# Substitutions in a minibinder against a sturgeon RAD23-like protein

A binder at this site had to cover exposed hydrophobic side chains on a β-sheet while accommodating the charged residues and backbone groups around them. The target was the UV excision repair protein RAD23-like from Acipenser, possibly a single domain of it, and the binder was an 82-residue helical miniprotein. All structures and binding changes here were predicted by a computational model, and none was observed experimentally.

Target sequence: MTSTDTSVVIQVTIRTFDGKSRPMDIDTTDTVFNVTTIMSKQIERKPEDLMMVFDGCILEDEKRIQDCGIRRGSQVNLIQRYKNHKPSSLKRQNSYLMR

Starting binder: SLKRRLQRKLVFLLYLAQFLMMNPKMEKLGEELNEAIDKFEAMSPEEQEKSFEKIAREAMEKFKRESPEYHERFLKYMKAMQ

Structure prediction before any mutation:
């Protein structure tokens, strides 16, 4: 196939953080974010708390599955990240615009 | 490449922190590790290379001391991830 814009459904294995694996059918033109969102509903987590890891790298939300090197039979790992909220001082930096 | 190697190190720390947070007995250690991860992400690539072993070793040693049984489950979990 000479074009990567053609929609193809592939089956991959999603490994969740409890060590269990499940098959998932993914449209290769879908984004990492869309796939993550589907998974978040299945495991009852917020999508923003999840990251997909493939080939040892954290996948960027905006990339399409086909652009990540993911193929039929690929194993993709799902990581949950616990973030702390902290006050931001970014407004201080912006105030140097001399008001 | 250096970027890919550092991402693999970051991924390891994230797996460890996530696993610690799943056990209430280990939650404090997991929170400490999450703070260390935030600092690690803010480091330059050179500092990340120099800091990873200490961060990982200290977390794993505390983990093993706190719960040898849960520590062993983490090792099995990481092997199954391969």
């Amino acid at each position: 196939m000479t074009s990567t814009d053609t929609s193809v459904v592939i089956q991959v294995t999603i490994r969740t953080f409890d060590g269990k694996s499940r098959p998932m059918d993914i449209d290769t033109t879908d984004t990492v974010f869309n796939v993550t969102t589907i998974m978040s509903k299945q495991i009852e987590r917020k999508p923003e708390d999840l990251m997909m890891v493939f080939d040892g790298c954290i996948l960027e939300d905006e990339k399409r599955i086909q652009d990540c090197g993911i193929r039929r039979g690929s194993q993709v790992n799902l990581i949950q990240r616990y973030k702390n909220h902290k006050p931001s001082s970014l407004k201080r930096q912006n105030s140097y615009l001399m008001r | 490449s250096l970027k890919r190697r550092l991402q693999r190190k970051l991924v390891f720390l994230l797996y460890l922190a996530q696993f610690l947070m799943m056990n209430p007995k280990m939650e404090k250690l997991g929170e400490e590790l999450n703070e260390a991860i935030d600092k690690f992400e803010a480091m330059s690539p050179e500092e990340q290379e120099k800091s990873f072993e200490k961060i990982a070793r200290e977390a794993m040693e505390k983990f093993k001391r706190e719960s040898p049984e849960y520590h062993e489950r983490f090792l099995k979990y990481m092997k199954a991830m391969q």

Initially, binder helix 1 lay across the target's Met51, Val53, Ile58 and Ile79, helix 2 formed salt bridges with target Arg81, and helix 4 reached target Arg15, Gly19 and Asn77. Each variant was compared with the reference, the best design up to that point.

## p.Met21Gly

In helix 1, p.Met21Gly was computed to be neutral. Methionine's contact with target Tyr82 disappeared, while the binder repositioned and its Tyr15 gained a hydrogen bond to target Asn77. The reference stayed unchanged.

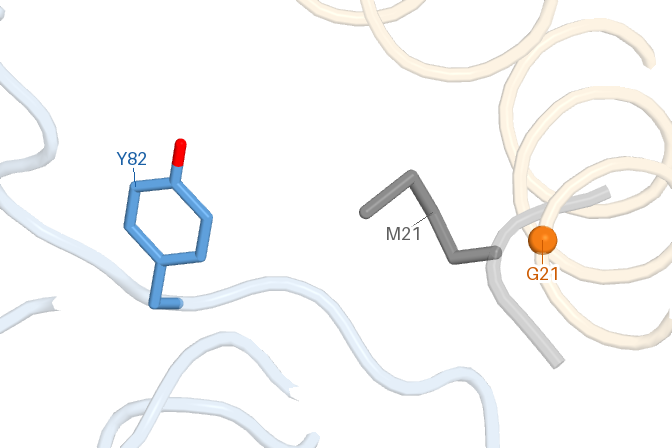
Close-up of p.Met21Gly near target Tyr82, with the old side chain gray, the new one orange and target residues blue. Throughout, dashed lines are the polar contacts of just the one model drawn; some don't hold up in repeat predictions, and the text doesn't count them.

## p.Val11Asn/p.Tyr77Phe

The pair p.Val11Asn/p.Tyr77Phe gave a predicted loss and was dropped. Binder Val11 had rested against target Val53 and Ile58, and binder Tyr77 against Gly19. The variant could not be placed reliably, leaving its contacts and each substitution's share unknown.

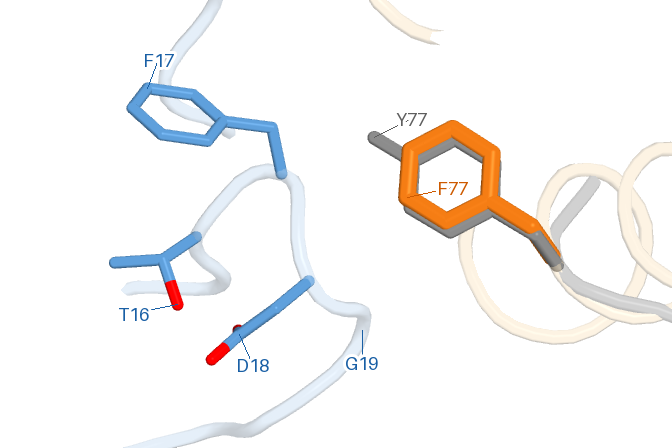
p.Tyr77Phe laid onto the earlier pose, beside target Thr16 to Gly19.

## p.Met21Trp

No clear change was predicted for p.Met21Trp, which was not kept. Tryptophan still met target Tyr82. As the binder moved, its Phe19 reached target Phe17 and its Leu14 left Ile79. With glycine also tolerated, size seemed unimportant here.

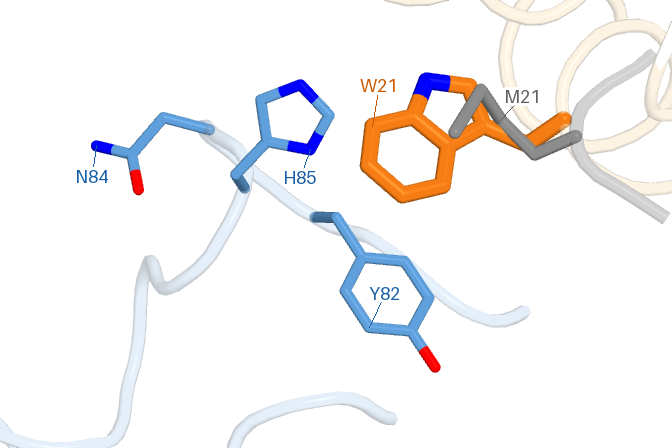
p.Met21Trp with target Tyr82, Asn84 and His85.

## p.Asn34Gln

Lengthening a helix 2 amide with p.Asn34Gln was computed to be neutral, so the reference stood. Asparagine had grazed target Tyr82, whereas glutamine lay against it and hydrogen-bonded to its backbone. In the altered pose binder Gln18 also reached Tyr82, but binder Asp38 lost its salt bridge to Arg81, possibly cancelling the benefit.

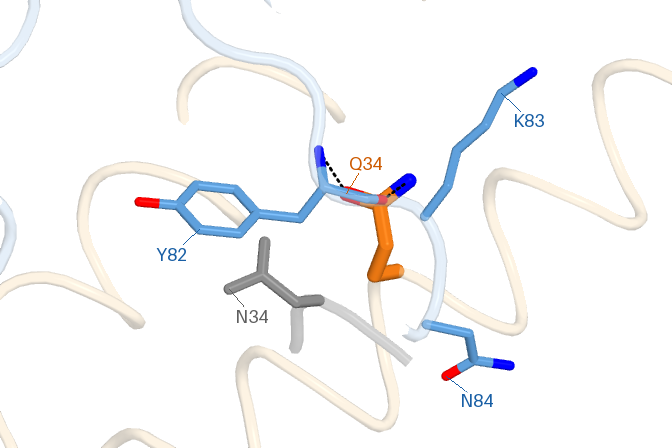
p.Asn34Gln with target Tyr82, Lys83 and Asn84.

## p.Leu75Phe

In helix 4, p.Leu75Phe brought a predicted gain and became the reference. Neither side chain consistently touched the target, but the binder resettled and its Tyr15 hydrogen-bonded to target Asn77. That bond had also appeared with neutral p.Met21Gly, so the contacts did not fully explain the gain.

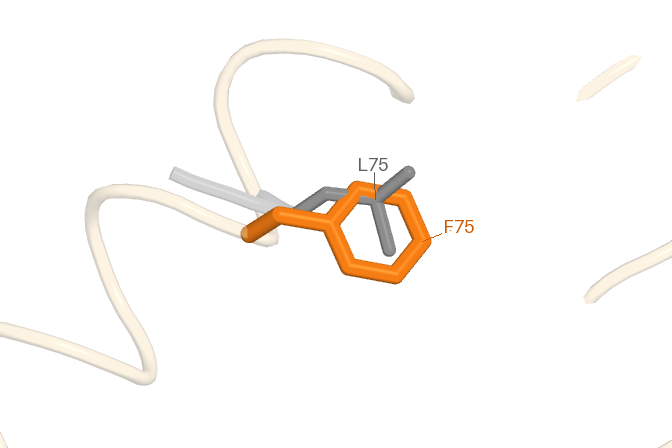
p.Leu75Phe with the old binder laid onto the new pose and no target residue close enough to draw.

## p.Ala80Ile

Also in helix 4, p.Ala80Ile was computed to be favorable and was carried forward. Alanine's backbone had hydrogen-bonded to target Arg15 and Gln75. Isoleucine kept only the first bond but added side-chain packing, plausibly against the aliphatic stretch of Arg15. Binder Met22 also reached target Phe17.

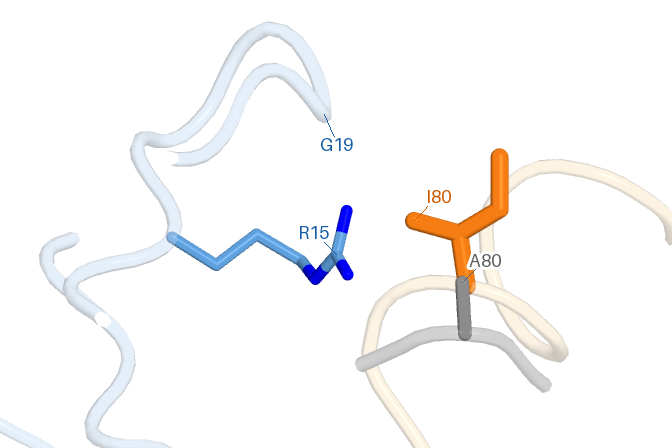
p.Ala80Ile with target Arg15 and Gly19.

## p.Glu27Arg

Reversing a helix 2 charge with p.Glu27Arg produced a predicted loss and was not retained. Neither residue made lasting contact with the target, so the contacts offered no explanation.

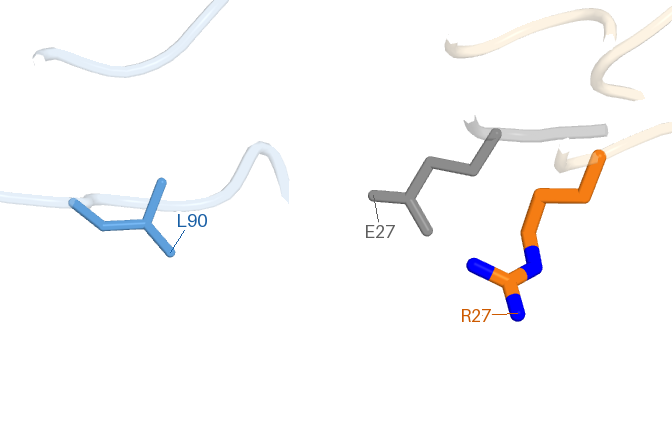
p.Glu27Arg with target Leu90.

## p.Tyr15Leu/p.Tyr77Ile

A large predicted loss ruled out p.Tyr15Leu/p.Tyr77Ile. Binder Leu15 still touched target Ile79 but lacked tyrosine's hydroxyl for bonding to Asn77. Binder Ile77 gave up both the packing and the backbone hydrogen bond that tyrosine had made with target Phe17. Either change could have been responsible.

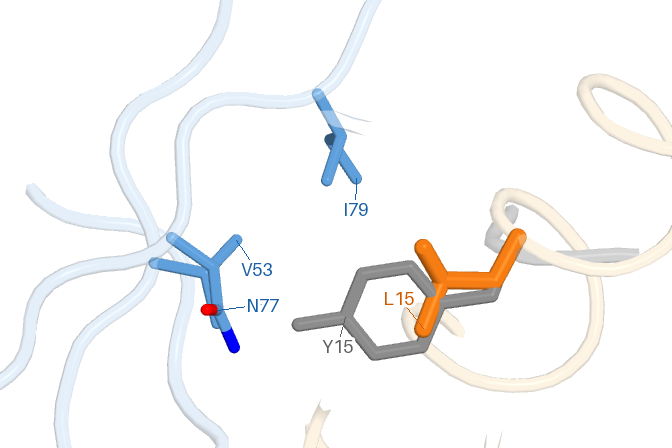
p.Tyr15Leu with target Val53, Asn77 and Ile79.

## p.Glu35Asn

The helix 2 substitution p.Glu35Asn made little predicted difference and was left out. A glancing contact with target His85 became a hydrogen bond to Asn84, perhaps too exposed to water to add much.

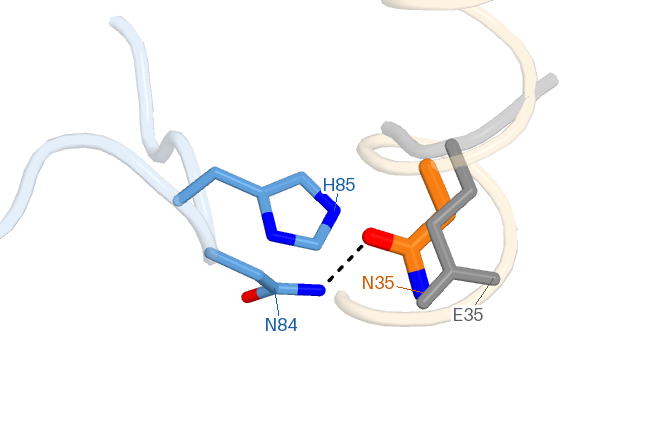
p.Glu35Asn with target Asn84 and His85.

## p.Arg8His/p.Ala17Leu

Together, p.Arg8His/p.Ala17Leu yielded a predicted gain, and both entered the reference. In helix 1, Arg8 had only brushed target Asp55 and Gly56, whereas histidine settled against Gly56. Leu17 reached target Tyr82, which alanine had not. Binder Asn34 gained a hydrogen bond to the Tyr82 backbone, while binder Met22 left Phe17. Closer packing probably helped, but neither substitution was tested alone.

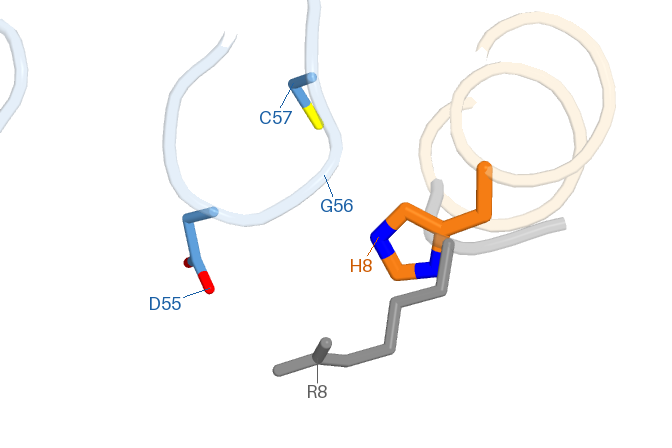
p.Arg8His with target Asp55, Gly56 and Cys57.

## p.Gln7Met/p.Tyr77Leu

The combination p.Gln7Met/p.Tyr77Leu was computed to be strongly unfavorable and was discarded. Binder Met7 touched target Cys57 and Ile58 but lost glutamine's hydrogen bond to the Ile58 backbone. Binder Leu77 touched Phe17 without tyrosine's backbone bond. The added packing, including binder Met22 against Phe17, apparently could not compensate.

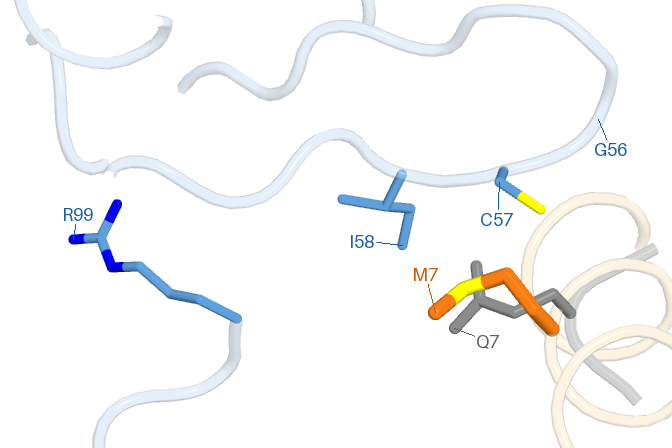
p.Gln7Met with target Gly56, Cys57, Ile58 and Arg99.

## p.Gln7Arg

Predicted binding was essentially unchanged by p.Gln7Arg, and glutamine stayed. Arginine only skimmed target Gly56, giving up the Cys57 contact and the Ile58 hydrogen bond, and binder Arg4 also left Cys57. That bond thus seemed dispensable, casting suspicion on position 77 in the preceding pair.

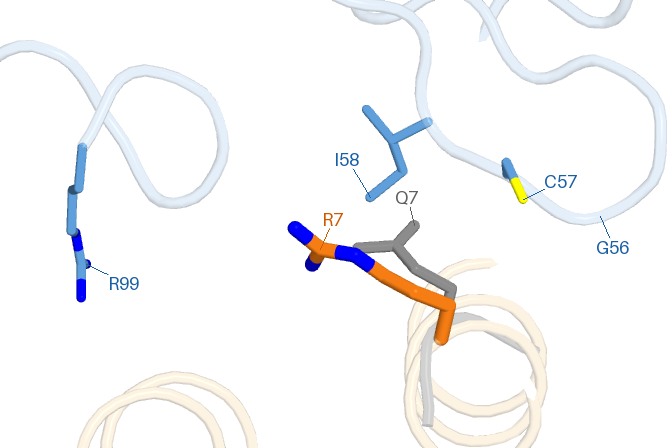
p.Gln7Arg with target Gly56, Cys57, Ile58 and Arg99.

## p.Met81Arg

At the end of helix 4, p.Met81Arg caused a large predicted loss and was rejected. Methionine had nestled against target Arg15 and Asn77. Arginine replaced this packing with hydrogen bonds to Asn77 and the Thr16 and Phe17 backbone. Binder Tyr77 lost its own bond to Phe17, and binder Met22 left Asp18. Competition with the tyrosine, or positive charge near Arg15, may have been costly.

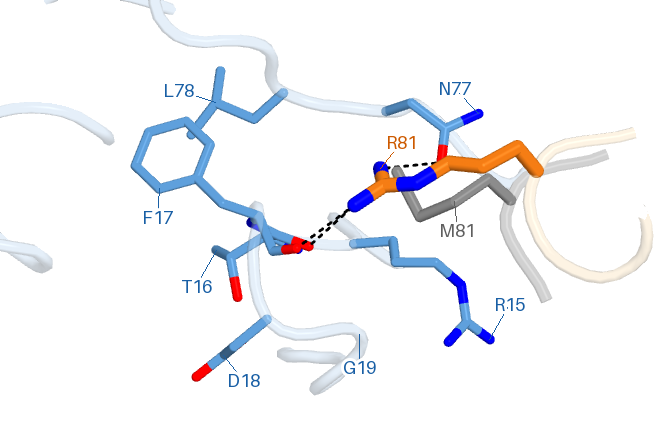
p.Met81Arg with target Arg15 to Gly19, Asn77 and Leu78.

## p.Asn34Asp

The similarly sized replacement p.Asn34Asp was computed to be unfavorable and was set aside. Aspartate stayed against target Tyr82 but lost the backbone hydrogen bond, probably because a carboxylate cannot donate one as asparagine and glutamine can.

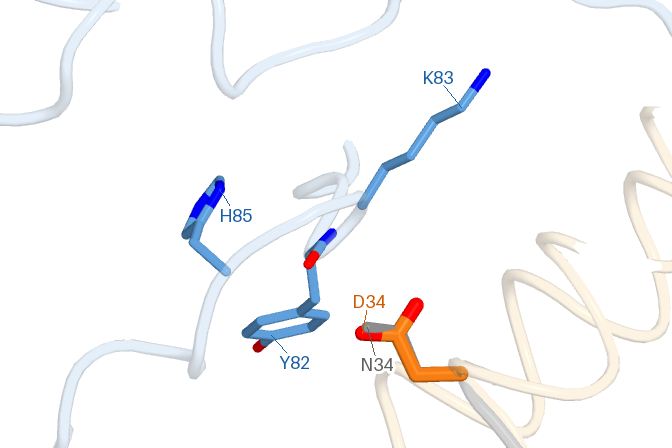
p.Asn34Asp with the old binder laid onto the new pose, near target Tyr82, Lys83 and His85.

## p.Leu10Val/p.Gln18Ile

In helix 1, p.Leu10Val/p.Gln18Ile led to a predicted loss, and neither was kept. The shorter Val10 scarcely reached target Ile58. Ile18 retained Ile79 but lost glutamine's contacts with target Phe17 and Gln80, including a backbone hydrogen bond. Binder Met22 also left Asp18. Both positions gave up contacts, so the cost could not be assigned.

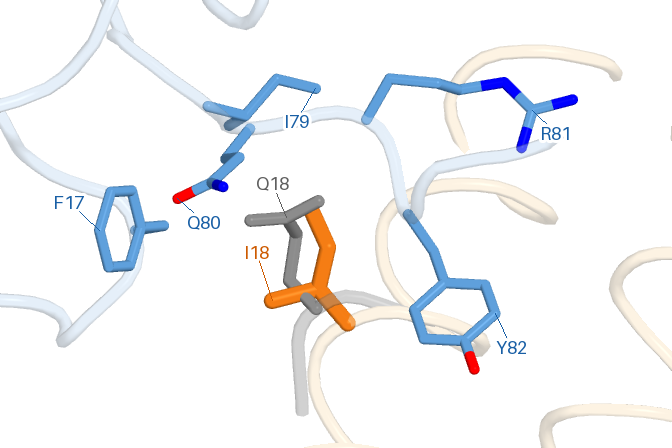
p.Gln18Ile with target Phe17 and Ile79 to Tyr82.

## p.Tyr77Ile

On its own, p.Tyr77Ile was computed to be strongly unfavorable and was not adopted. Tyrosine had hydrogen-bonded to the backbone of target Phe17, and the variant had no dependable placement. Every variant lacking this tyrosine had fared worse, suggesting that its hydroxyl helped anchor helix 4.

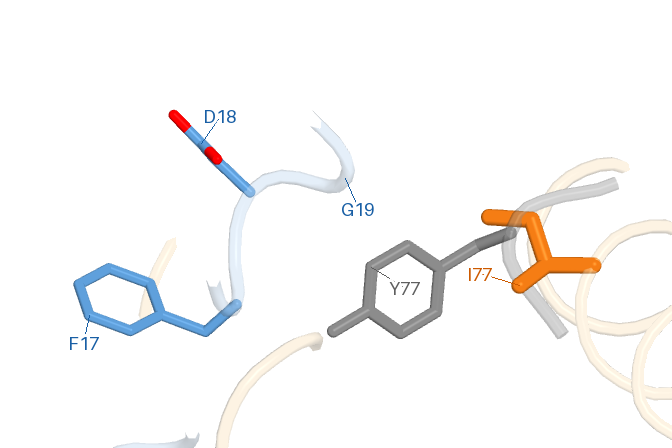
p.Tyr77Ile laid onto the earlier pose, beside target Phe17, Asp18 and Gly19.

## p.Tyr15Val

A predicted loss followed p.Tyr15Val, so tyrosine remained. Valine could not hydrogen-bond to target Asn77 and hardly reached Ile79, while binder Met22 left Asp18. The position appeared to need both reach and a polar tip.

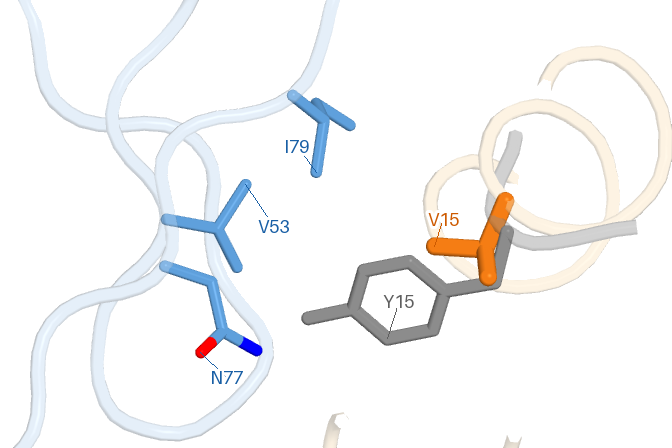
p.Tyr15Val with target Val53, Asn77 and Ile79.

## p.Val11Asn

Taken alone, p.Val11Asn gave a large predicted loss and was dropped. Valine had covered target Val53, whereas asparagine hydrogen-bonded to the Gly56 backbone. The binder moved, its Arg4 and Gln7 left Cys57, and Gln7 lost its bond to Ile58. A polar amide seemed poorly suited to this hydrophobic patch.

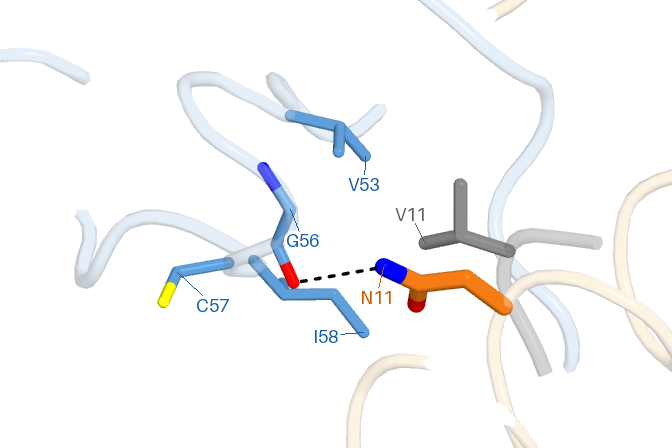
p.Val11Asn with target Val53, Gly56, Cys57 and Ile58.

## p.Leu10Phe

Enlarging a helix 1 side chain with p.Leu10Phe was computed to be unfavorable, leaving the reference unchanged. Both residues lay against target Ile58, so the contacts did not explain the loss.

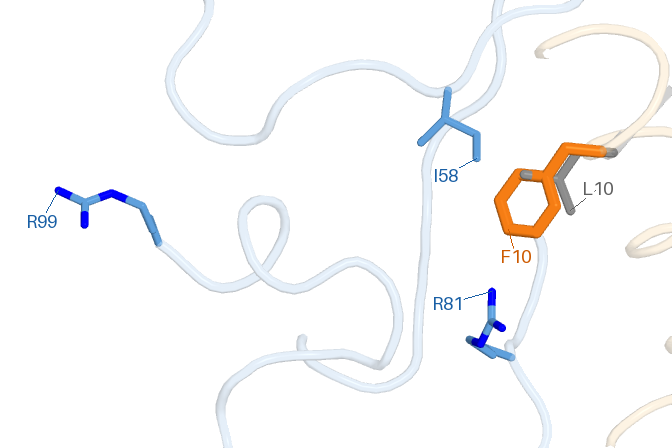
p.Leu10Phe with target Ile58, Arg81 and Arg99.

## The resulting design and the target's preferences

The best design carried p.Arg8His/p.Ala17Leu/p.Leu75Phe/p.Ala80Ile. It showed a large predicted gain over the start and a confidently modelled interface.

Final binder: SLKRRLQHKLVFLLYLLQFLMMNPKMEKLGEELNEAIDKFEAMSPEEQEKSFEKIAREAMEKFKRESPEYHERFFKYMKIMQ

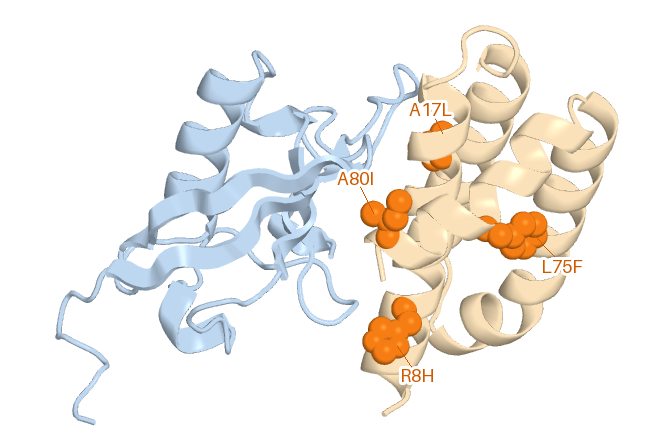
The final complex, with the target pale blue, the binder pale orange and side chains differing from the start as orange spheres.

The predictions favored a hydrophobic face on binder helix 1, with Leu10 against target Ile58 and Val11 against Val53. Binder Leu14 covered Met51 and Ile79 but was never varied. Helix 4 did best with Ile80 and Met81 against target Arg15, supported indirectly by Phe75. Binder His8 and Leu17 were favored as a pair.

Around this packing, the predictions favored neutral hydrogen-bonding side chains: binder Tyr77 to the Phe17 backbone, Tyr15 to target Asn77, an amide at 34 to the Tyr82 backbone and, less certainly, Gln18 to the Gln80 backbone. The final design also had salt bridges from binder Arg4 to target Asp55 and from binder Asp38 and Glu41 to target Arg81, whose importance was untested. Binder positions 7, 21 and 35 tolerated the single substitutions tried.

The predictions argued against replacing binder Tyr15 or Tyr77 with aliphatic residues, and against Phe10, Arg27 and Asp34. They strongly disfavored trading hydrophobic packing at binder positions 11 and 81 for polar side chains, even ones that formed new hydrogen bonds.